# A helical minibinder against bacteriohemerythrin

The binder covers a helical surface of bacteriohemerythrin from a Gammaproteobacteria bacterium, where exposed aromatic and aliphatic side chains lie among polar and acidic ones. All structures and binding effects described here come from computation, and none has been measured.

Target: MERVVWDEGRFSVGDAIMDSQHSSIIYMINDLVSATEDSAEQEVRFALSSLNQYAVSHLLTEEELLKDRGYPELESHKVLHREYSEKISQFMSEQIIDKGTVLTFLVNWWSQHILVEDMAYKEFIRNK

Starting binder: RKKILFRLGEAHAKEAAIKKKQMGGNGEGIAFVQQKLQEIVDKYKQFFDSEEDLKEFVDMLKEILQ

Here is the predicted structure of the unmutated complex.
């Protein structure tokens, strides 16, 4: 399972608060990837629930920023956020969480989302 | 448990530090930091099993927010 290496030059979306929240989410994911598969189920659920609460708050904050700036692709961006939330809810609904699958999803989703989908709004908020 | 709590506290403190810097570091910034410190501590203190861990958590927040 690959770890995400945070690099401001690659990951910055041009907003200090968004960059701070993005890096915090990446660090939390990397910490979970470093944890052994032998972690107690309750501790895994606590960590994932805690990460998810922070992540959802971040996604809502991002949507507010984009709305305030008039980002024209806001609605399609929100669809991506809803799909993330639905996927995480599916993983958390299992009696026993498939740790490998969830962590792989988190690594891939967040790195792709920031580097591609969020990067798309960087040029817009810079030009406005 | 401890690691995720420290990450969450760190995340909130870093965000508050950014906002404080934008305020110019006057008396308003000091009051803002004190309020945010208390908010973060109140949000997470129930999840700590030991006073030593809680103290370490609070010390980290103060370092970030100074």
């Amino acid at each position: 399972m690959e770890r995400v290496v945070w690099d401001e030059g690659r990951f910055s979306v041009g907003d200090a608060i968004m960059d701070s929240q993005h890096s915090s989410i990446i660090y939390m994911i990397n910490d979970l990837v470093s944890a052994t598969e032998d972690s107690a189920e309750q501790e895994v659920r606590f960590a994932l629930s805690s990460l998810n609460q922070y992540a959802v708050s971040h996604l809502l904050t991002e949507e507010e920023l984009l709305k305030d700036r008039g980002y024209p692709e806001l609605e399609s961006h929100k669809v991506l956020h809803r799909e993330y939330s639905e996927k995480i809810s599916q993983f958390m609904s299992e009696q026993i969480i498939d740790k490998g699958t969830v962590l792989t999803f988190l690594v891939n989703w967040w790195s792709q989302h920031i580097l591609v989908e969020d990067m798309a709004y960087k040029e817009f908020i810079r030009n406005k | 448990r401890k690691k995720i709590l420290f990450r969450l506290g760190e995340a909130h403190a870093k965000e508050a530090a950014i906002k404080k810097k934008q305020m110019g570091g006057n008396g308003e910034g000091i009051a803002f930091v004190q309020q945010k410190l208390q908010e973060i501590v109140d949000k997470y203190k129930q999840f700590f099993d030991s006073e030593e861990d809680l103290k370490e958590f609070v010390d980290m927040l103060k370092e970030i927010l100074q």

The binder's first helix supplies most of the interface. Near its start, Arg1 forms a salt bridge with target Glu43, Lys3 and Arg7 pair with target Asp31, and Ile4 and Leu5 rest against target Phe46. Further along, binder Leu8, Ala11 and His12 meet target Tyr54, while Glu15, Ile18 and Lys19 gather around target Ile17.

All mutations are in the binder. Each mutant is built from and compared with the working design, meaning the best so far.

## 1. Leu5Val + Ala11Val + Lys19Val

This mutant is predicted to diminish binding. Val5 still meets target Phe46 and Val11 adds target Ser24 to its Tyr54 contact, but Val19 only grazes target Ile17. Binder Leu8 also loses target Tyr54, and Lys3 fits less closely against target Asp31. Valine's branched side chain is a poor helix former, so these substitutions may together unsettle the binding helix.

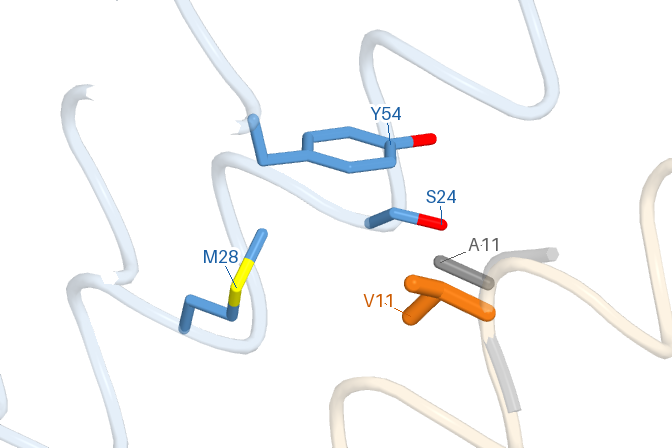
Ala11Val near target Ser24, Met28 and Tyr54, with the old side chain gray, the new one orange and target residues blue. These views use one predicted model apiece and draw its polar contacts as dashes; the text counts only contacts that most of the models share.

## 2. Leu8Gln

Leu8Gln is predicted to boost binding and becomes the working design. Leucine lay against target Met28 and Tyr54. Glutamine keeps Met28, gives up Tyr54 and reaches target Ser50, hydrogen bonding to its backbone. That bond, which leucine's side chain cannot make, plausibly outweighs the lost packing, including that between binder Ile4 and target Met28.

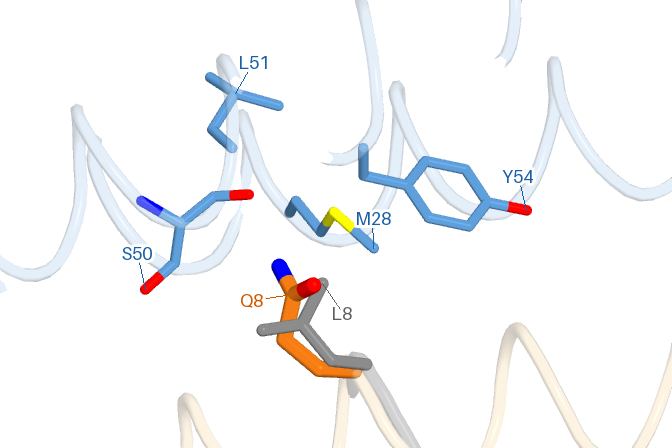
Leu8Gln among target Met28, Ser50, Leu51 and Tyr54.

## 3. Arg1Gln + Glu15Val

Together, these are predicted to diminish binding sharply, and the binder cannot be placed reliably. Arg1 had bridged to target Glu43 and leaned on Phe46, while Glu15 lay against target Ile17 and hydrogen bonded to Gln21. Glutamine lacks the charge for the bridge, and valine cannot supply the hydrogen bond. Either loss could contribute.

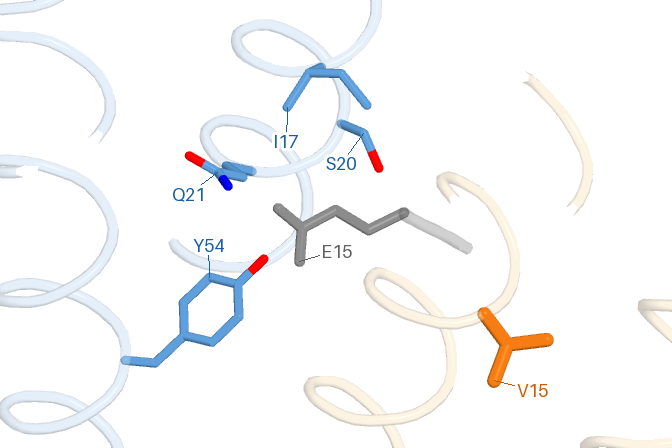
Glu15Val near target Ile17, Gln21 and Tyr54, with the mutant laid onto the earlier design's pose.

## 4. Arg1Leu + Glu15Ile + Gln22Glu

The combination is predicted to diminish binding greatly, leaving no dependable model of the complex. Hydrocarbon side chains replace the binder's polar partners for target Glu43 and Gln21, so added hydrophobicity seems no substitute here. Gln22 had only brushed target Ala16, and the effect of charging it cannot be separated out.

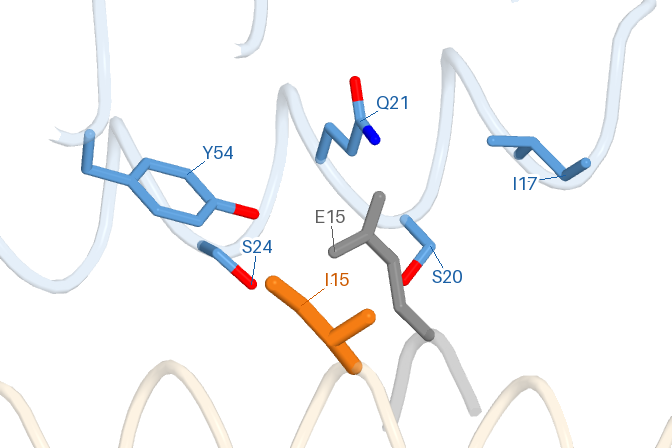
Glu15Ile beside target Ile17, Ser20, Gln21 and Tyr54.

## 5. Lys3Ile + Glu15Tyr

This pair is predicted to diminish binding severely, with the binder's position uncertain. Isoleucine cannot replace the salt bridge from Lys3 to target Asp31. Tyrosine can hydrogen bond, but its rigid ring may not fit where Glu15 met target Ile17 and Gln21.

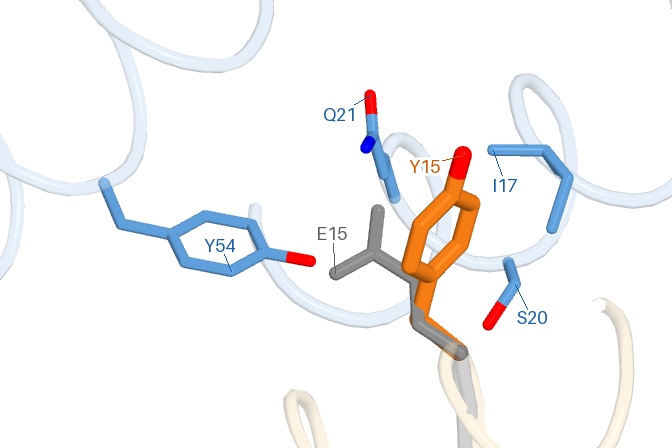
Glu15Tyr near target Ile17, Gln21 and Tyr54, with the mutant overlaid on the earlier design's pose.

## 6. Ala11Tyr + His12Met

These mutations are predicted to diminish binding steeply, and no convincing arrangement emerges. Both original residues rested against target Tyr54. A large ring in place of alanine may crowd that close approach, while methionine removes histidine's flat, polar ring.

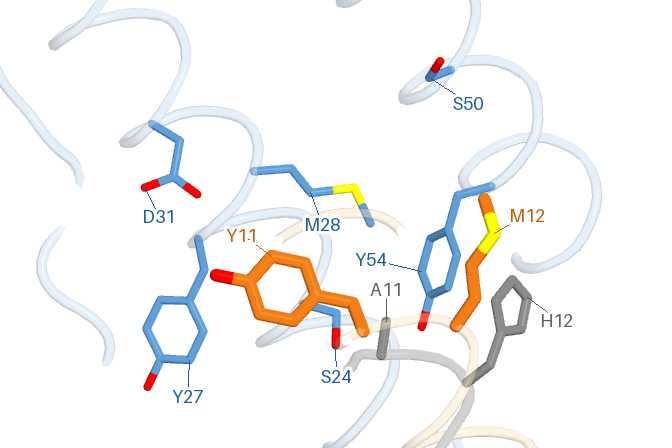
Ala11Tyr + His12Met with target Ser24, Met28, Ser50 and Tyr54.

## 7. Arg1Val + Ile4Met + Arg7Ser

Here the changes are predicted to diminish binding heavily, and the model of the complex is unreliable. Arg7 had stretched across target Tyr27 and Met28 to a salt bridge with Asp31, something short, neutral serine cannot do. Valine also removes the charge facing target Glu43, and flexible methionine replaces the branched Ile4 against target Phe46 and Ala47.

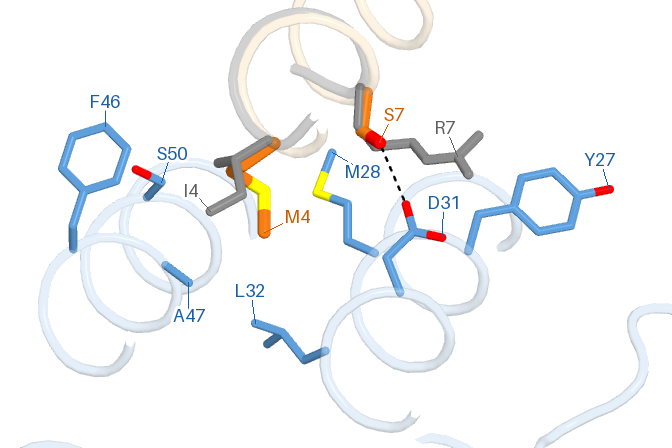
Ile4Met + Arg7Ser near target Tyr27, Met28, Asp31, Phe46 and Ala47.

## 8. Gly29Ala

Gly29Ala is predicted to leave binding essentially unchanged and is not kept. The position lies in the binder's second helix, where neither residue has a lasting contact with the target. Alanine generally stabilizes helices better than glycine, but no benefit shows here.

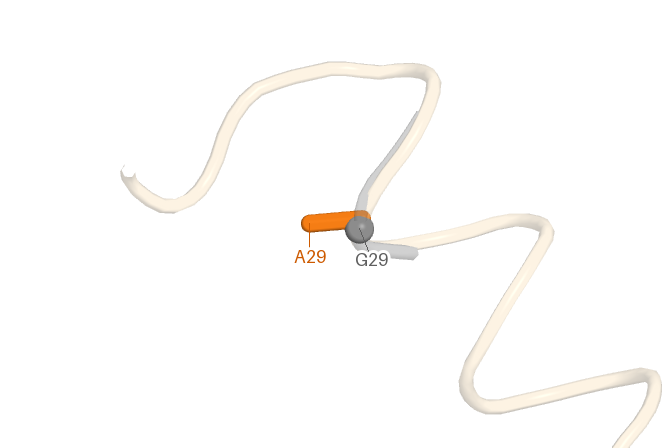
Gly29Ala, with no target residue close enough to be drawn.

## 9. Arg1Ala + Lys3Arg

The pair is predicted to boost binding, and both mutations enter the working design. Ala1 gives up the salt bridge to target Glu43 and only skims that residue and Phe46. Arg3 retains lysine's packing and salt bridge with target Asp31, and its broad guanidinium group may suit the carboxylate better. Neither mutation can take sole credit, but the Glu43 bridge appears dispensable, which shifts suspicion in mutants 3, 4 and 7 toward their other changes.

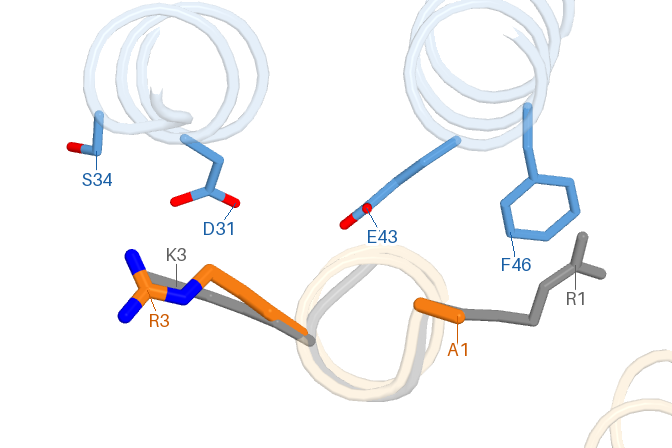
Arg1Ala + Lys3Arg near target Asp31, Glu43 and Phe46.

## 10. Ala1Glu + Ile4Gly + Ile18Phe

This mutant is predicted to diminish binding substantially, and the binder shifts. Glu1 makes no stable contact, and Gly4 has no side chain to cover target Phe46 and Ala47. Phe18 keeps target Ile17 but trades Ala16 for Thr61. Binder Gln8 gains target Ala47 and a hydrogen bond to Ser50 but leaves Met28, while binder Glu15 leaves target Ile17. Losing the hydrophobic support at position 4 may let the helix slide.

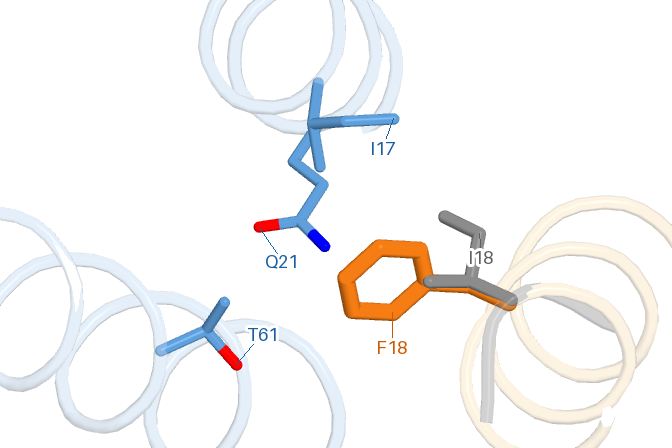
Ile18Phe near target Ile17, Gln21 and Thr61, with the old binder laid onto the new pose.

## 11. Ile4Arg

On its own, Ile4Arg is predicted to diminish binding. Arginine keeps target Ala47, forms a salt bridge with target Glu43 and hydrogen bonds to Ser50, but loses isoleucine's contact with target Phe46. Covering that aromatic ring seems worth more than the new polar interactions, which must compete with water.

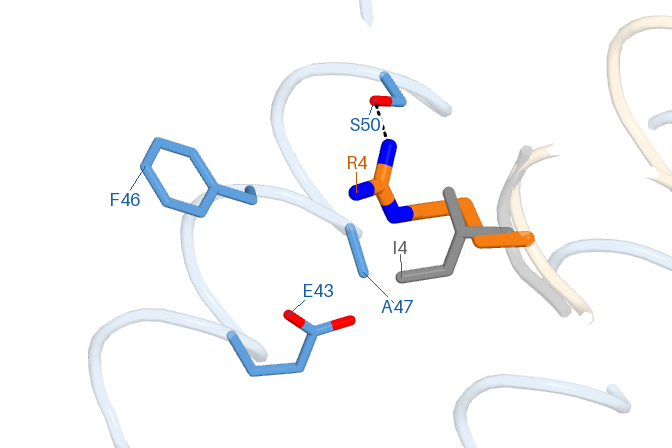
Ile4Arg among target Glu43, Phe46, Ala47 and Ser50.

## 12. Arg3Glu + Arg7Tyr

These two are predicted to diminish binding drastically, with no trustworthy placement of the binder. Both arginines had formed salt bridges with target Asp31. Glu3 would be expected to repel it, and Tyr7, though perhaps able to lie against target Tyr27 and Met28, offers no compensating positive charge.

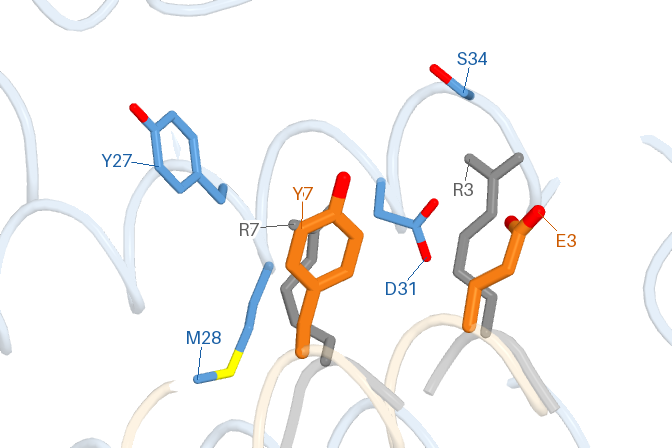
Arg3Glu + Arg7Tyr near target Tyr27, Met28 and Asp31.

## 13. Arg3Glu + Ala11Ile + Glu15Pro

The three mutations are predicted to diminish binding sharply, and the bound geometry is unresolved. Glu3 reverses the charge facing target Asp31, and Ile11 adds bulk where alanine met target Tyr54. Proline removes the hydrogen bond to target Gln21 and is likely to distort the helix. Any of these could be responsible.

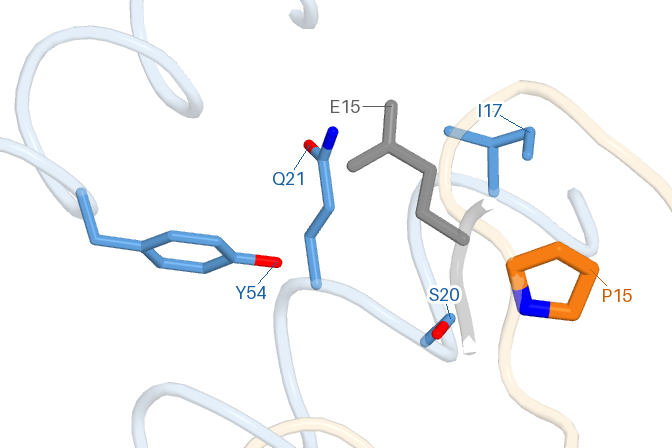
Glu15Pro near target Ile17, Gln21 and Tyr54, with the mutant superimposed on the earlier design's pose.

## 14. Ile4Val + Lys19Arg + Gln34Glu

This set is predicted to boost binding, and all three mutations are carried forward. Val4 preserves the contacts with target Phe46 and Ala47, Arg19 lies against target Ile17 as lysine did, and position 34, in the second helix, stays away from the target. Binder Ala1 now settles against target Phe46, perhaps helped by the smaller valine. The contacts otherwise do little to explain the gain.

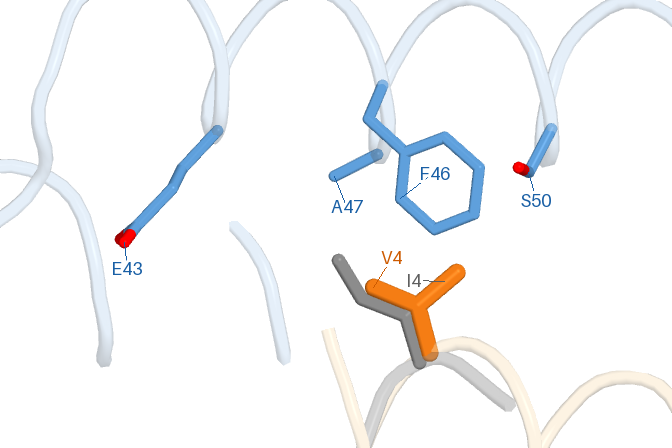
Ile4Val beside target Glu43, Phe46, Ala47 and Ser50.

## 15. Val4Ser + His12Phe + Lys14Tyr

Combined, these are predicted to diminish binding greatly. Ser4 still reaches target Phe46 but loses Ala47. Phe12 meets target Tyr54 as histidine did, and Tyr14, like lysine, merely brushes target Ser20. Binder Glu15 also comes away from target Ile17. A small polar residue at the hydrophobic position 4 is a plausible cause, though not an isolated one.

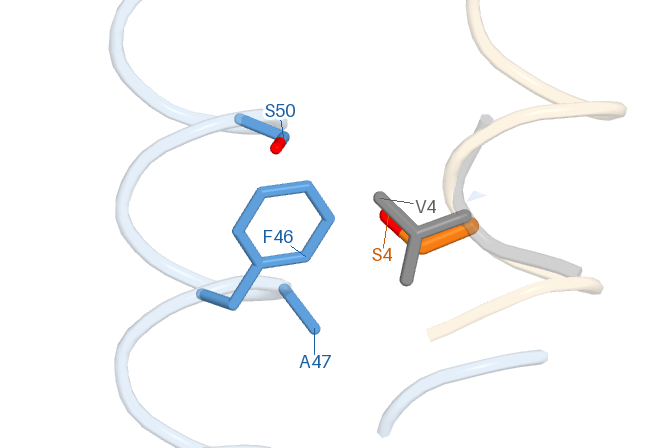
Val4Ser near target Phe46, Ala47 and Ser50.

## 16. Glu15Asn

This single change is predicted to diminish binding severely. Asparagine still hydrogen bonds to target Gln21 and picks up Tyr54, but loses glutamate's packing against target Ile17 and Gln21. At the helix's other end, binder Ala1 and Val4 leave target Phe46, with Val4 also leaving Ala47 for Asp31 and Leu32, while Arg3 gains a salt bridge to target Asp31. A hydrogen bond alone thus seems insufficient, and glutamate's particular reach and charge may keep the whole helix aligned.

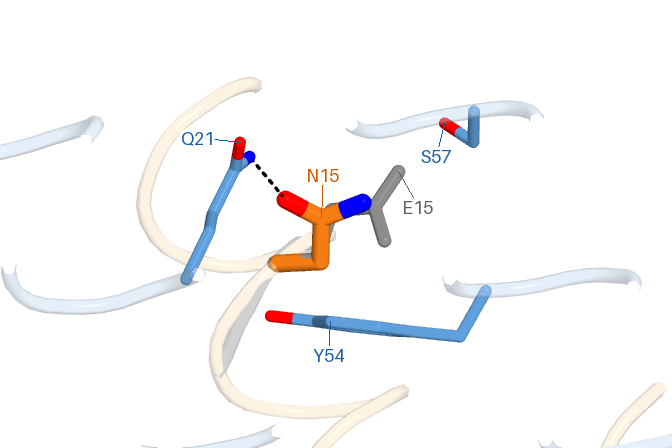
Glu15Asn near target Gln21, Tyr54 and Ser57, with the old binder laid onto the new pose.

## 17. Arg3Ala + His12Phe + Ile18Pro

The mutant is predicted to diminish binding heavily, and the binder moves on the surface. Ala3 scarcely reaches target Asp31, and Pro18 loses target Ala16 and Ile17, probably disturbing the helix too. Phe12 adds target Gln53 to its Tyr54 contact, but binder Ala1 and Val4 leave target Phe46, with Val4 sliding toward Asp31 and Leu32. Weakened support at both ends of the interface could account for the movement.

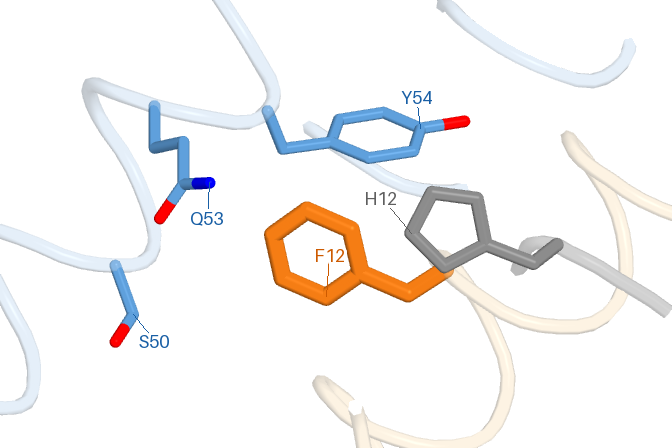
His12Phe beside target Ser50, Gln53 and Tyr54.

## 18. Ala11Ser + Phe47Val

This pair is predicted to diminish binding steeply, leaving the binder's position in doubt. Serine puts a hydroxyl where alanine's methyl met target Tyr54. Binder Phe47, in the second helix, had only a glancing contact with target Phe46, so any cost of shrinking it may come through the binder's own fold.

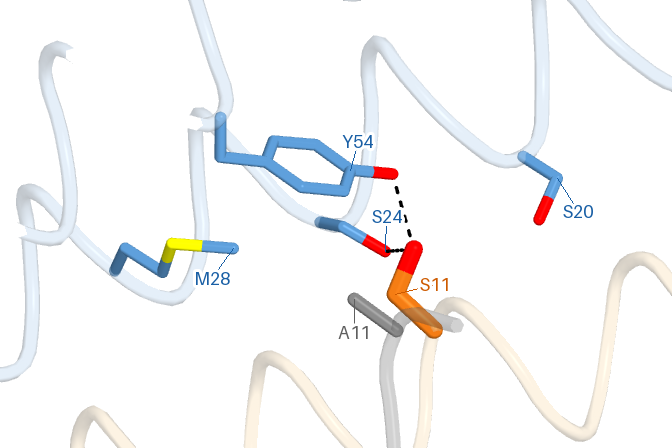
Ala11Ser near target Ser20, Ser24, Met28 and Tyr54.

## The resulting design

The best design is mutant 14, carrying Arg1Ala + Lys3Arg + Ile4Val + Leu8Gln + Lys19Arg + Gln34Glu. Its interface is modelled with confidence, and it is predicted to bind far better than the starting binder.

Final binder: AKRVLFRQGEAHAKEAAIRKKQMGGNGEGIAFVEQKLQEIVDKYKQFFDSEEDLKEFVDMLKEILQ

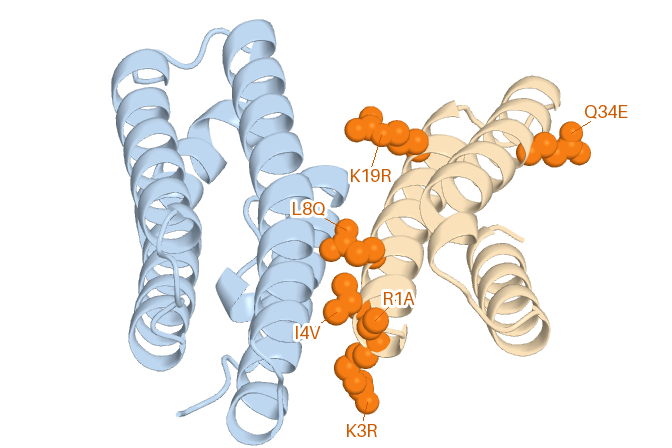
The whole final complex, with the target pale blue, the binder pale orange and side chains that differ from the start as orange spheres.

## What the predictions favor

The predictions favor one helix supported along its length. At one end, binder position 4 suits a branched hydrophobic residue, valine or isoleucine, against target Phe46 and Ala47, with Ala1 and Leu5 also covering Phe46. Salt bridges to target Glu43 appear unnecessary. Positions 3 and 7 suit long, positively charged side chains beside target Asp31, with Arg7 holding the salt bridge and spanning target Tyr27 and Met28.

In the middle, glutamine is favored over leucine at binder position 8, where it touches target Met28 and hydrogen bonds to the Ser50 backbone. Small Ala11 and His12 face target Tyr54, although their replacements were only tested in combination. At the far end, binder Glu15 is favored over every alternative tried, meeting target Ile17 and hydrogen bonding to Gln21. Binder Ile18 and Arg19 complete the cover of target Ile17.

The clearest things to avoid are shortening Glu15 to asparagine and trading hydrophobic contact at position 4 for charge. The combined mutants also argue against glycine or serine at position 4, removing positive charge near target Asp31, bulk at position 11 and proline within the binding helix.